One arginine stood out at the site studied here, on an acyl carrier protein from unclassified *Pseudomonas*: it was the only positively charged residue in a patch otherwise made of acidic, nonpolar and small side chains. The binder was a nanobody, which meets its target mainly through three loops, CDR1, CDR2 and CDR3. Every structure and every outcome below was computed by a prediction model; none was measured.

Target sequence: MNATPLAVIADYFLREPNELLPHLHLIDDLGADSLEILEITEALNERLGIDIPERQLAHIRTVGELCALAHSQIR
Starting nanobody: QVQLVESGGGLVQAGGSLRLSCAASRRTSRIDAMAWFRQAPGKEREFVAKIEWLGSSTTYGDSVKGRFTISRDKGKNTVYLQMDSLKPEDTAVYYCAAEIRTRLSGVVERPIYWGQGTQVTVSS

The predicted pose of the binder on its target:
Amino acid sequence: MNATPLAVIADYFLREPNELLPHLHLIDDLGADSLEILEITEALNERLGIDIPERQLAHIRTVGELCALAHSQIR
Amino acid sequence: QVQLVESGGGLVQAGGSLRLSCAASRRTSRIDAMAWFRQAPGKEREFVAKIEWLGSSTTYGDSVKGRFTISRDKGKNTVYLQMDSLKPEDTAVYYCAAEIRTRLSGVVERPIYWGQGTQVTVSS
Repeated sequence: MNATPLAVIADYFLREPNELLPHLHLIDDLGADSLEILEITEALNERLGIDIPERQLAHIRTVGELCALAHSQIR
Repeated sequence: QVQLVESGGGLVQAGGSLRLSCAASRRTSRIDAMAWFRQAPGKEREFVAKIEWLGSSTTYGDSVKGRFTISRDKGKNTVYLQMDSLKPEDTAVYYCAAEIRTRLSGVVERPIYWGQGTQVTVSS
């Protein structure tokens, strides 16, 4: 199965990908805490074979921003 | 295990206001919706208000429209029920409910969790 960043994030929240609009805030709208952000990031790294830089992650607030960051790490 | 904790109930005179709160006992990122129901002695439980988590869409029972407002704190698993223009017929135990997604045997289900209730008494 070919995973996309959006599909990985949606699976973490137990939501369908089409429910995760790019402007939704991971914390404020989807209710993630800092531990859950780390868990999502590890799922992205593992399933996509990437290594998201922790420094850049600190500036991420939305689904769209996390997808863009994860996508930028794909070869 | 998620537990819902209501607060803010009490005794108030007709025409007055109360604000109920409900919070999940632990943080969860899988809430679909939270709602308020009420039950007066000898009556069936009645829907009061619901807020869907994404988009914050609200729905109200006919008997409370225009008087009650449901809301949530952004970034928290807490809902409020602002009750204005209270009437004696609003006297009831008010229950918080939450619809929370869970994966069970590979299937996503949406069980409903209930609080223990908080008493609201409106005197004439």

Residues were numbered sequentially along each chain. The target's lone arginine was Arg15, in a loop beside Leu14, with the acidic residues Asp11, Asp28, Asp29 and Glu36 on nearby helices. In the starting nanobody, the first reference, Asp32 of CDR1 formed a salt bridge with Arg15, while Arg103 of CDR3 paired with Asp11. Each mutant was compared with the reference of its moment, which changed only when a mutant was predicted to do better.

The first mutant was S29A + L54R + R101K. If tested, it should have come out far behind the reference. Ser29 of CDR1 had hydrogen bonded to the target's Glu36, Leu54 of CDR2 had covered Arg15, Leu24, Asp29 and Leu30, and Arg101 of CDR3 had hydrogen bonded to the backbone of Phe13 and Leu14. The model could not place the mutant reliably, so its new contacts were unknown. Alanine's inability to hydrogen bond through its side chain may have contributed. The reference stood.

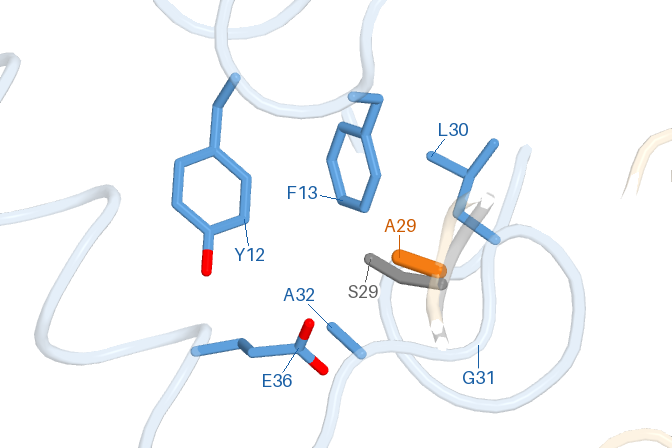
S29A on the nanobody, laid onto the earlier design's pose, near target residues Phe13, Gly31 and Glu36 (old side chain gray, new one orange, target residues blue). The close-ups each come from a single predicted structure, whose polar contacts are dashed; the discussion ignores those that don't recur across predictions.

Next came R27T + I31A + L54P. Given these mutations, the nanobody was expected to surpass the reference in binding the target. In CDR1, Arg27 had reached the backbone of Gly31 and Ala32; Thr27 kept the hydrogen bond to Gly31 and added one to Glu36. Ala31 only grazed Arg15, to which Ile31 had hydrogen bonded through its backbone, and Pro54 touched Leu24 alone. Gly55 gained a backbone pairing with Asp29. The new polar contact with Glu36 may have outweighed the losses, though the three mutations were not separated. All three were carried into the new reference.

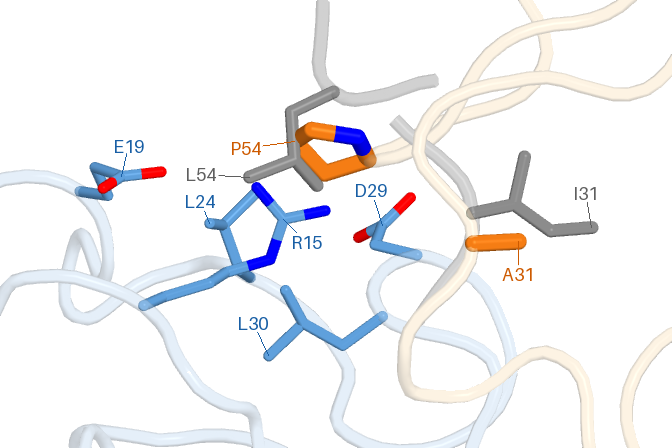
L54P and I31A on the nanobody, near target residues Arg15, Leu24, Asp29 and Leu30.

S29N + P54Y + R103I followed. The mutant's predicted grip on the target loosened greatly. Ser29 had lain against Phe13 and hydrogen bonded to Glu36, Pro54 had rested on Leu24, and Arg103 had held Asp11 in a salt bridge while covering Leu14. No dependable replacement contacts emerged. Isoleucine, being uncharged, could not have kept the salt bridge, which may explain part of the loss. The reference was unchanged.

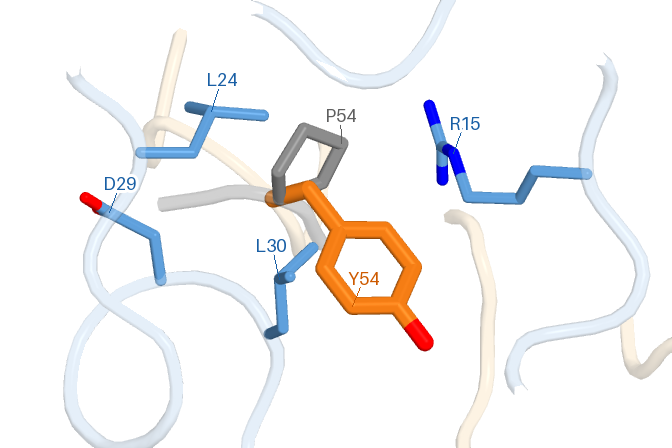
P54Y on the nanobody, near target residues Arg15, Leu24, Asp29 and Leu30.

In T28V + S29R + R103E, binding to the target was likely to be much poorer. Thr28 of CDR1 had hydrogen bonded to the backbone of Gly31, Ser29 to Glu36, and Arg103 had paired with Asp11. The mutant's pose was too uncertain to read. Glutamate at 103 would have set a negative charge against the negative Asp11, a probable source of repulsion. None of the mutations was kept.

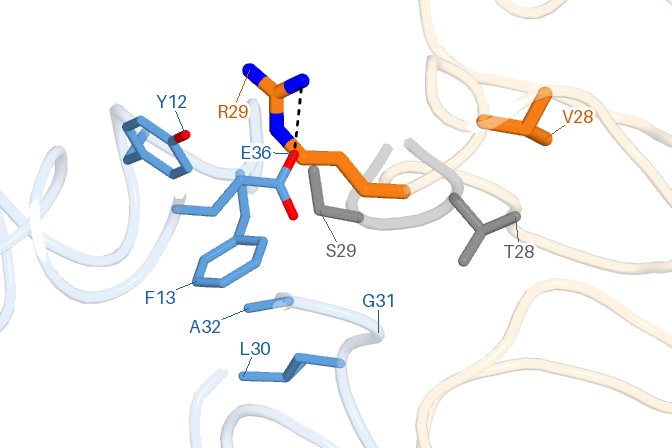
S29R and T28V on the nanobody, near target residues Phe13, Gly31 and Glu36.

D32Y + R101Y + R103I was next. If tested, it should have come out far behind the reference. Asp32 by then made only slight contact with Arg15, whereas Arg101 hydrogen bonded to the backbone of Phe13 and Leu14 and Arg103 paired with Asp11. The model gave no trustworthy view of the substitutes. Loss of the positive charge facing Asp11 was again a plausible cause, but not an isolated one. The reference remained in place.

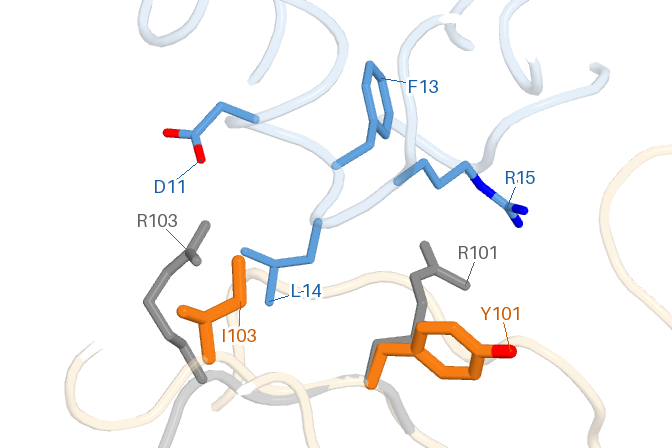
R101Y and R103I on the nanobody, laid onto the earlier design's pose, near target residues Asp11, Phe13, Leu14 and Arg15.

With T27Q + T28P + V108K, the mutant was expected to fall far short of the reference in binding the target. This time the new contacts could be read. Gln27 made only glancing contact with Tyr12, Glu36 and Glu39, losing the hydrogen bonds of Thr27. Pro28 lay against Asp33 and Glu36 but no longer bonded to Gly31. In CDR3, Lys108 kept Val108's contact with Leu14 and gained a salt bridge with Glu16. Gly55 lost its pairing with Asp29. The lost hydrogen bonds may have cost more than the salt bridge returned. The reference stayed.

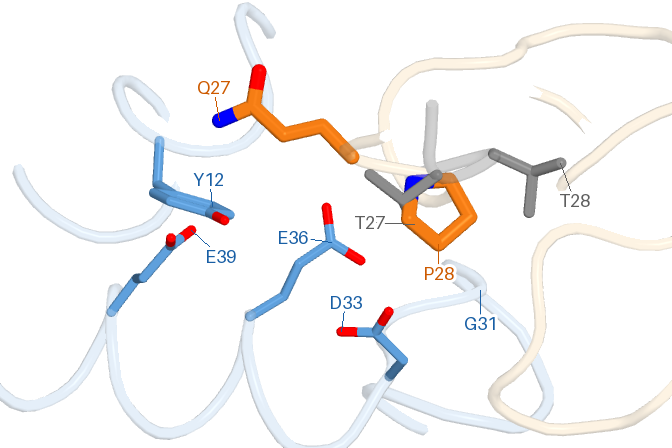
T27Q and T28P on the nanobody, near target residues Tyr12, Gly31, Asp33 and Glu36.

The R30S + R103Y mutant came next, and its predicted grip on the target loosened greatly. Arg30 of CDR1 had hydrogen bonded to the backbone of Tyr12 and covered Phe13 and Leu14, and Arg103 had paired with Asp11. The new arrangement could not be resolved. Serine is much shorter than arginine and tyrosine is neutral, so both contacts were probably weakened. Neither mutation was carried forward.

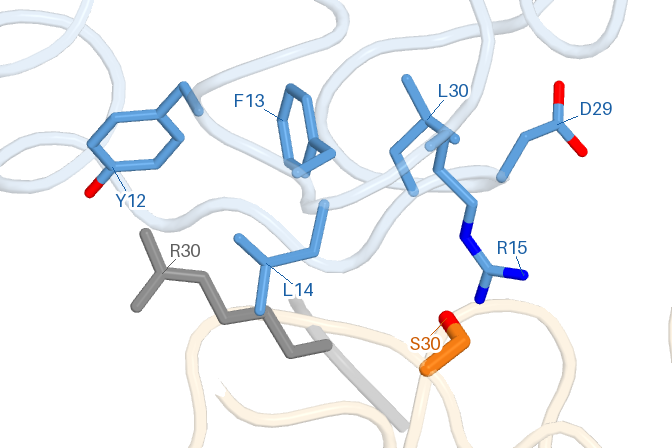
R30S on the nanobody, near target residues Tyr12, Phe13 and Leu14.

In S29G + W53N + R101F, binding to the target was likely to be much poorer. Ser29 and Arg101 supplied the hydrogen bonds already described, while Trp53 of CDR2 only brushed Arg15, Asp29, Leu30 and Gly31. The mutant's contacts remained unknown. Neither glycine nor phenylalanine has a side chain able to replace those hydrogen bonds, a likely part of the cost. The reference held.

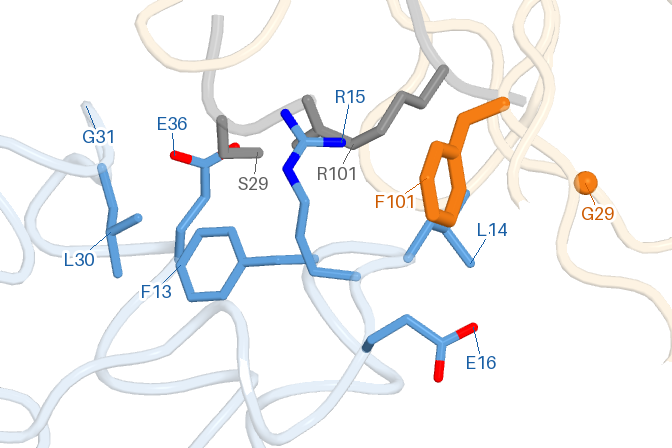
R101F and S29G on the nanobody, near target residues Phe13, Leu14, Gly31 and Glu36.

R101K + R103Y left CDR1 and CDR2 alone. If tested, it should have come out far behind the reference. Lys101 preserved a positive charge near Arg15, but Tyr103 removed the one paired with Asp11. No firm pose was available to show what either newcomer touched. The missing charge at 103 may have mattered, though the pair was not split. The reference was retained.

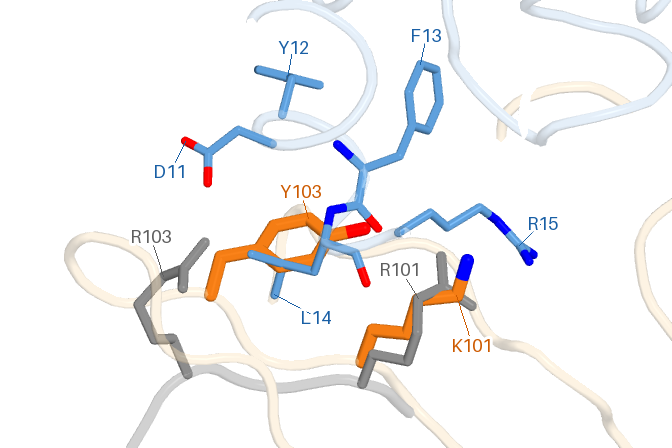
R101K and R103Y on the nanobody, laid onto the earlier design's pose, near target residues Asp11, Phe13, Leu14 and Arg15.

Given T27L + R30S + R101Y, the mutant was expected to fall far short of the reference in binding the target. Thr27 had hydrogen bonded to Glu36 and the Gly31 backbone, Arg30 to the Tyr12 backbone, and Arg101 to that of Phe13 and Leu14. What replaced these contacts was unclear. Leucine's nonpolar side chain could not have hydrogen bonded to Glu36, one probable weakness among three mutations. The reference did not change.

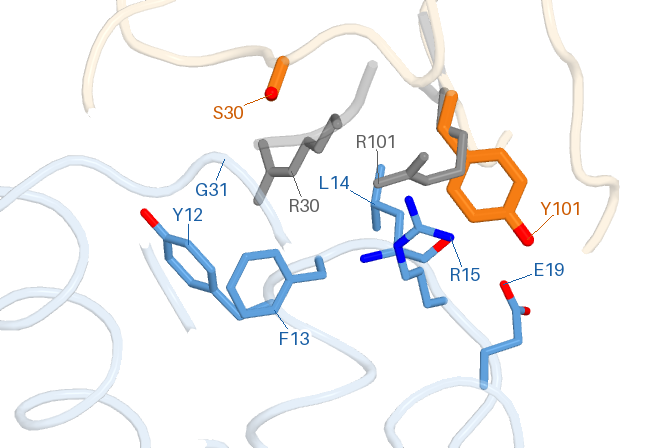
R101Y and R30S on the nanobody, laid onto the earlier design's pose, near target residues Tyr12, Phe13, Leu14 and Arg15.

T27V + S29I + R103Y altered both CDR1 residues that hydrogen bonded to Glu36, along with Asp11's partner. The mutant's predicted grip loosened greatly. Its new contacts could not be judged. Valine and isoleucine offered only nonpolar surface to the charged Glu36, a likely mismatch. All three mutations were dropped.

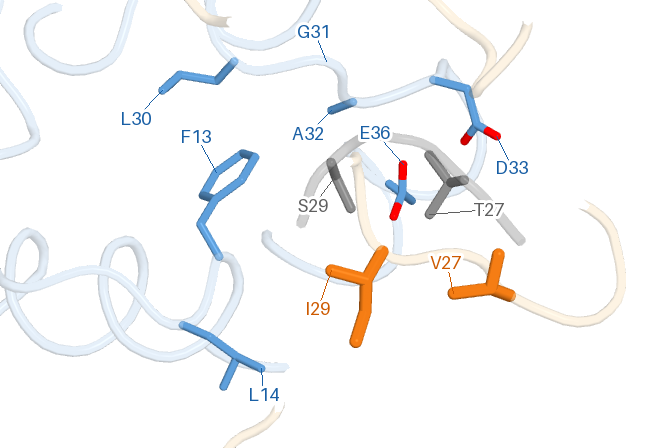
S29I and T27V on the nanobody, laid onto the earlier design's pose, near target residues Phe13, Gly31 and Glu36.

In T27I + S29N + P54Y, binding to the target was likely to be much poorer. Thr27 and Ser29 had both bonded to Glu36, and Pro54 had covered Leu24. The model settled on no reliable pose. Isoleucine could not have replaced threonine's hydrogen bonds; why the polar asparagine brought no rescue was not apparent. The reference persisted.

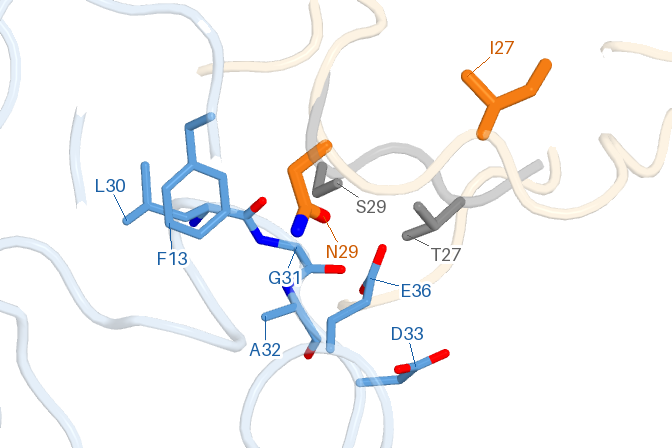
S29N and T27I on the nanobody, near target residues Phe13, Gly31 and Glu36.

T27A + R101Y touched one residue in CDR1 and one in CDR3. If tested, it should have come out far behind the reference. Thr27 had served Glu36 and Gly31, and Arg101 had served Phe13 and Leu14. The replacements' contacts were left undetermined. Alanine's side chain cannot hydrogen bond, which may have weakened the hold on Glu36, but Tyr101 could equally have been responsible. The reference was kept.

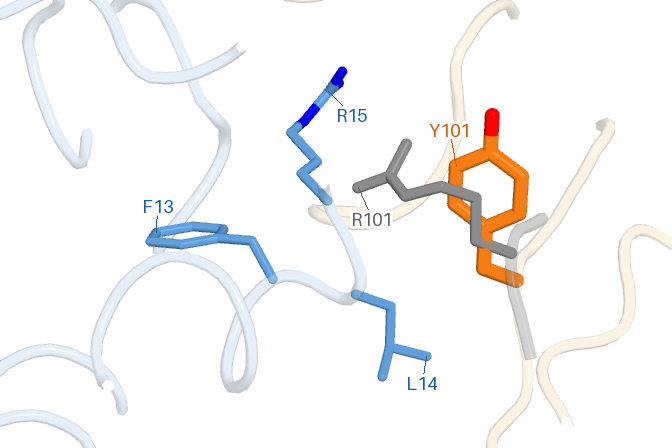
R101Y on the nanobody, laid onto the earlier design's pose, near target residues Phe13, Leu14 and Arg15.

Given T28I + S29R + R101F, the mutant was expected to fall far short of the reference in binding the target. Thr28 had bonded to the Gly31 backbone, Ser29 to Glu36, and Arg101 to the backbone of Phe13 and Leu14. The new pose was not dependable. Isoleucine and phenylalanine are nonpolar and could not have supplied the lost side-chain hydrogen bonds. The reference continued.

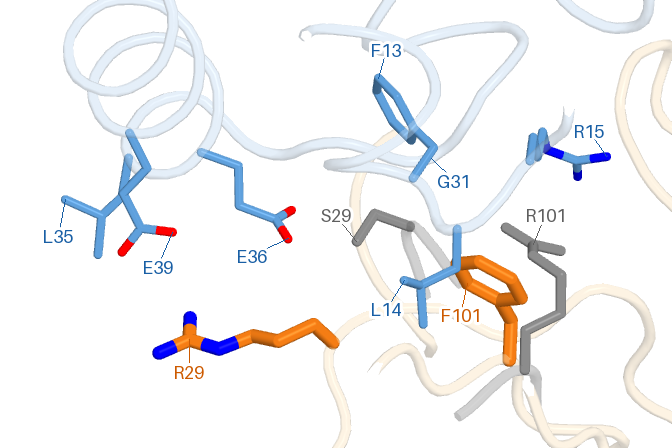
S29R and R101F on the nanobody, laid onto the earlier design's pose, near target residues Phe13, Leu14, Arg15, Gly31 and Glu36.

With T28H + D32Y + P54R, the mutant's predicted grip on the target loosened greatly. Thr28 had bonded to the Gly31 backbone, but Asp32 had only skimmed Arg15 and Pro54 had touched Leu24 alone. No credible new contacts were seen. The modest contacts lost did not fully explain so large a drop. The reference stood once more.

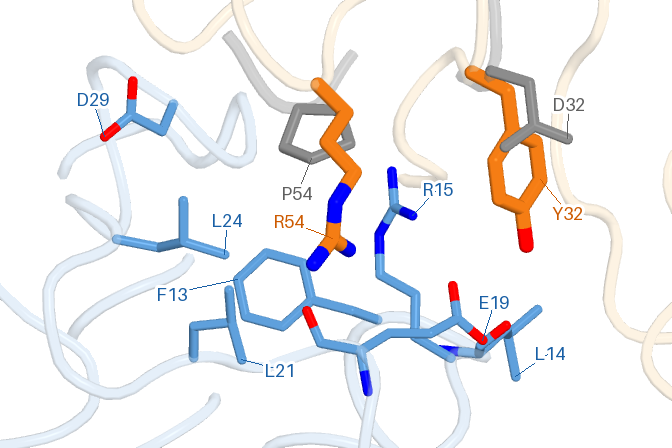
P54R and D32Y on the nanobody, laid onto the earlier design's pose, near target residues Arg15, Leu24 and Asp29.

In G55Q + R101K, binding to the target was likely to be better. Gln55 gave up Gly55's backbone pairing with Asp29 and merely grazed Leu21 and Leu24. Lys101 lost the hydrogen bonds to Phe13 and Leu14 but still covered Leu14, with its charge close to Arg15. Elsewhere, Pro54 gained contact with Asp29 and Leu30, and the framework residue Arg72 hydrogen bonded to the backbone of Asp29. These gains may have repaid the losses; the two mutations were not separated. Both were carried forward.

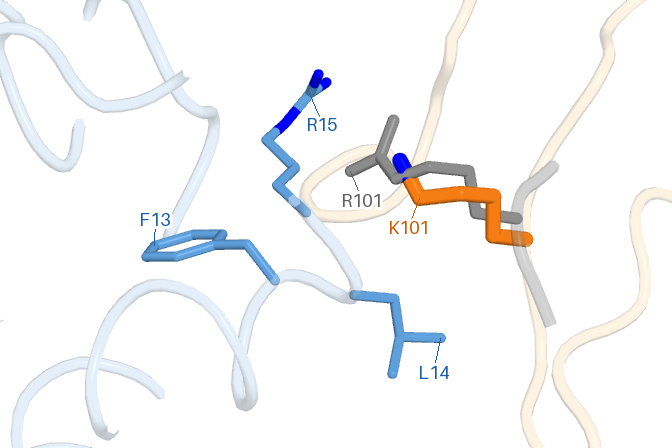
R101K on the nanobody, near target residues Phe13, Leu14 and Arg15.

That mutant was the overall best. It combined R27T, I31A, L54P, G55Q and R101K, and was predicted to bind far better than the starting nanobody, with moderate confidence in its interface.

Final nanobody: QVQLVESGGGLVQAGGSLRLSCAASRTTSRADAMAWFRQAPGKEREFVAKIEWPQSSTTYGDSVKGRFTISRDKGKNTVYLQMDSLKPEDTAVYYCAAEIKTRLSGVVERPIYWGQGTQVTVSS

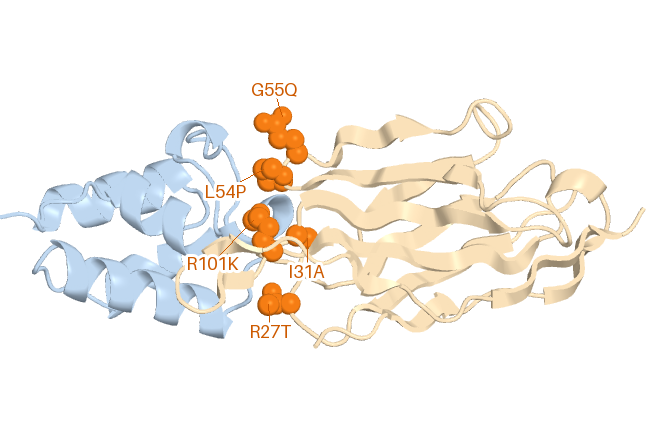
The whole final complex, target pale blue and nanobody pale orange, with the side chains that differ from the start as orange spheres.

Taken together, the predictions favored a binder that answered this target's acids with positive charge and hydrogen bonds. Position 103 called for arginine, facing Asp11 and Leu14: isoleucine, tyrosine and glutamate appeared only in mutants that fell far behind. Arg30, long enough to reach the Tyr12 backbone and cover Phe13 and Leu14, was likewise favored over serine. Near Glu36, small hydroxyl side chains suited positions 27 and 29, and threonine at 28 was also preferred to every alternative tried. Nonpolar replacements there were best avoided, but polar or charged ones such as Gln27, Asn29 and Arg29 fared no better.

Position 31 tolerated alanine, plausibly because its hydrogen bond to Arg15 came from the backbone. Proline at 54, lying on Leu24, Asp29 and Leu30 in the final design, was favored over tyrosine and arginine. In the framework, Arg72 and Lys74 added polar contacts with Asp28 and Asp29. Position 101 stayed less certain: lysine sat in two mutants that fell far behind and in the final design, so its value seemed to depend on its companions, while tyrosine and phenylalanine appeared only in poorer ones. At 108, valine on Leu14 sufficed, and a new salt bridge from lysine did not rescue its mutant. Because mutations were always made together, each of these preferences was a lead to be tested singly, not a settled rule.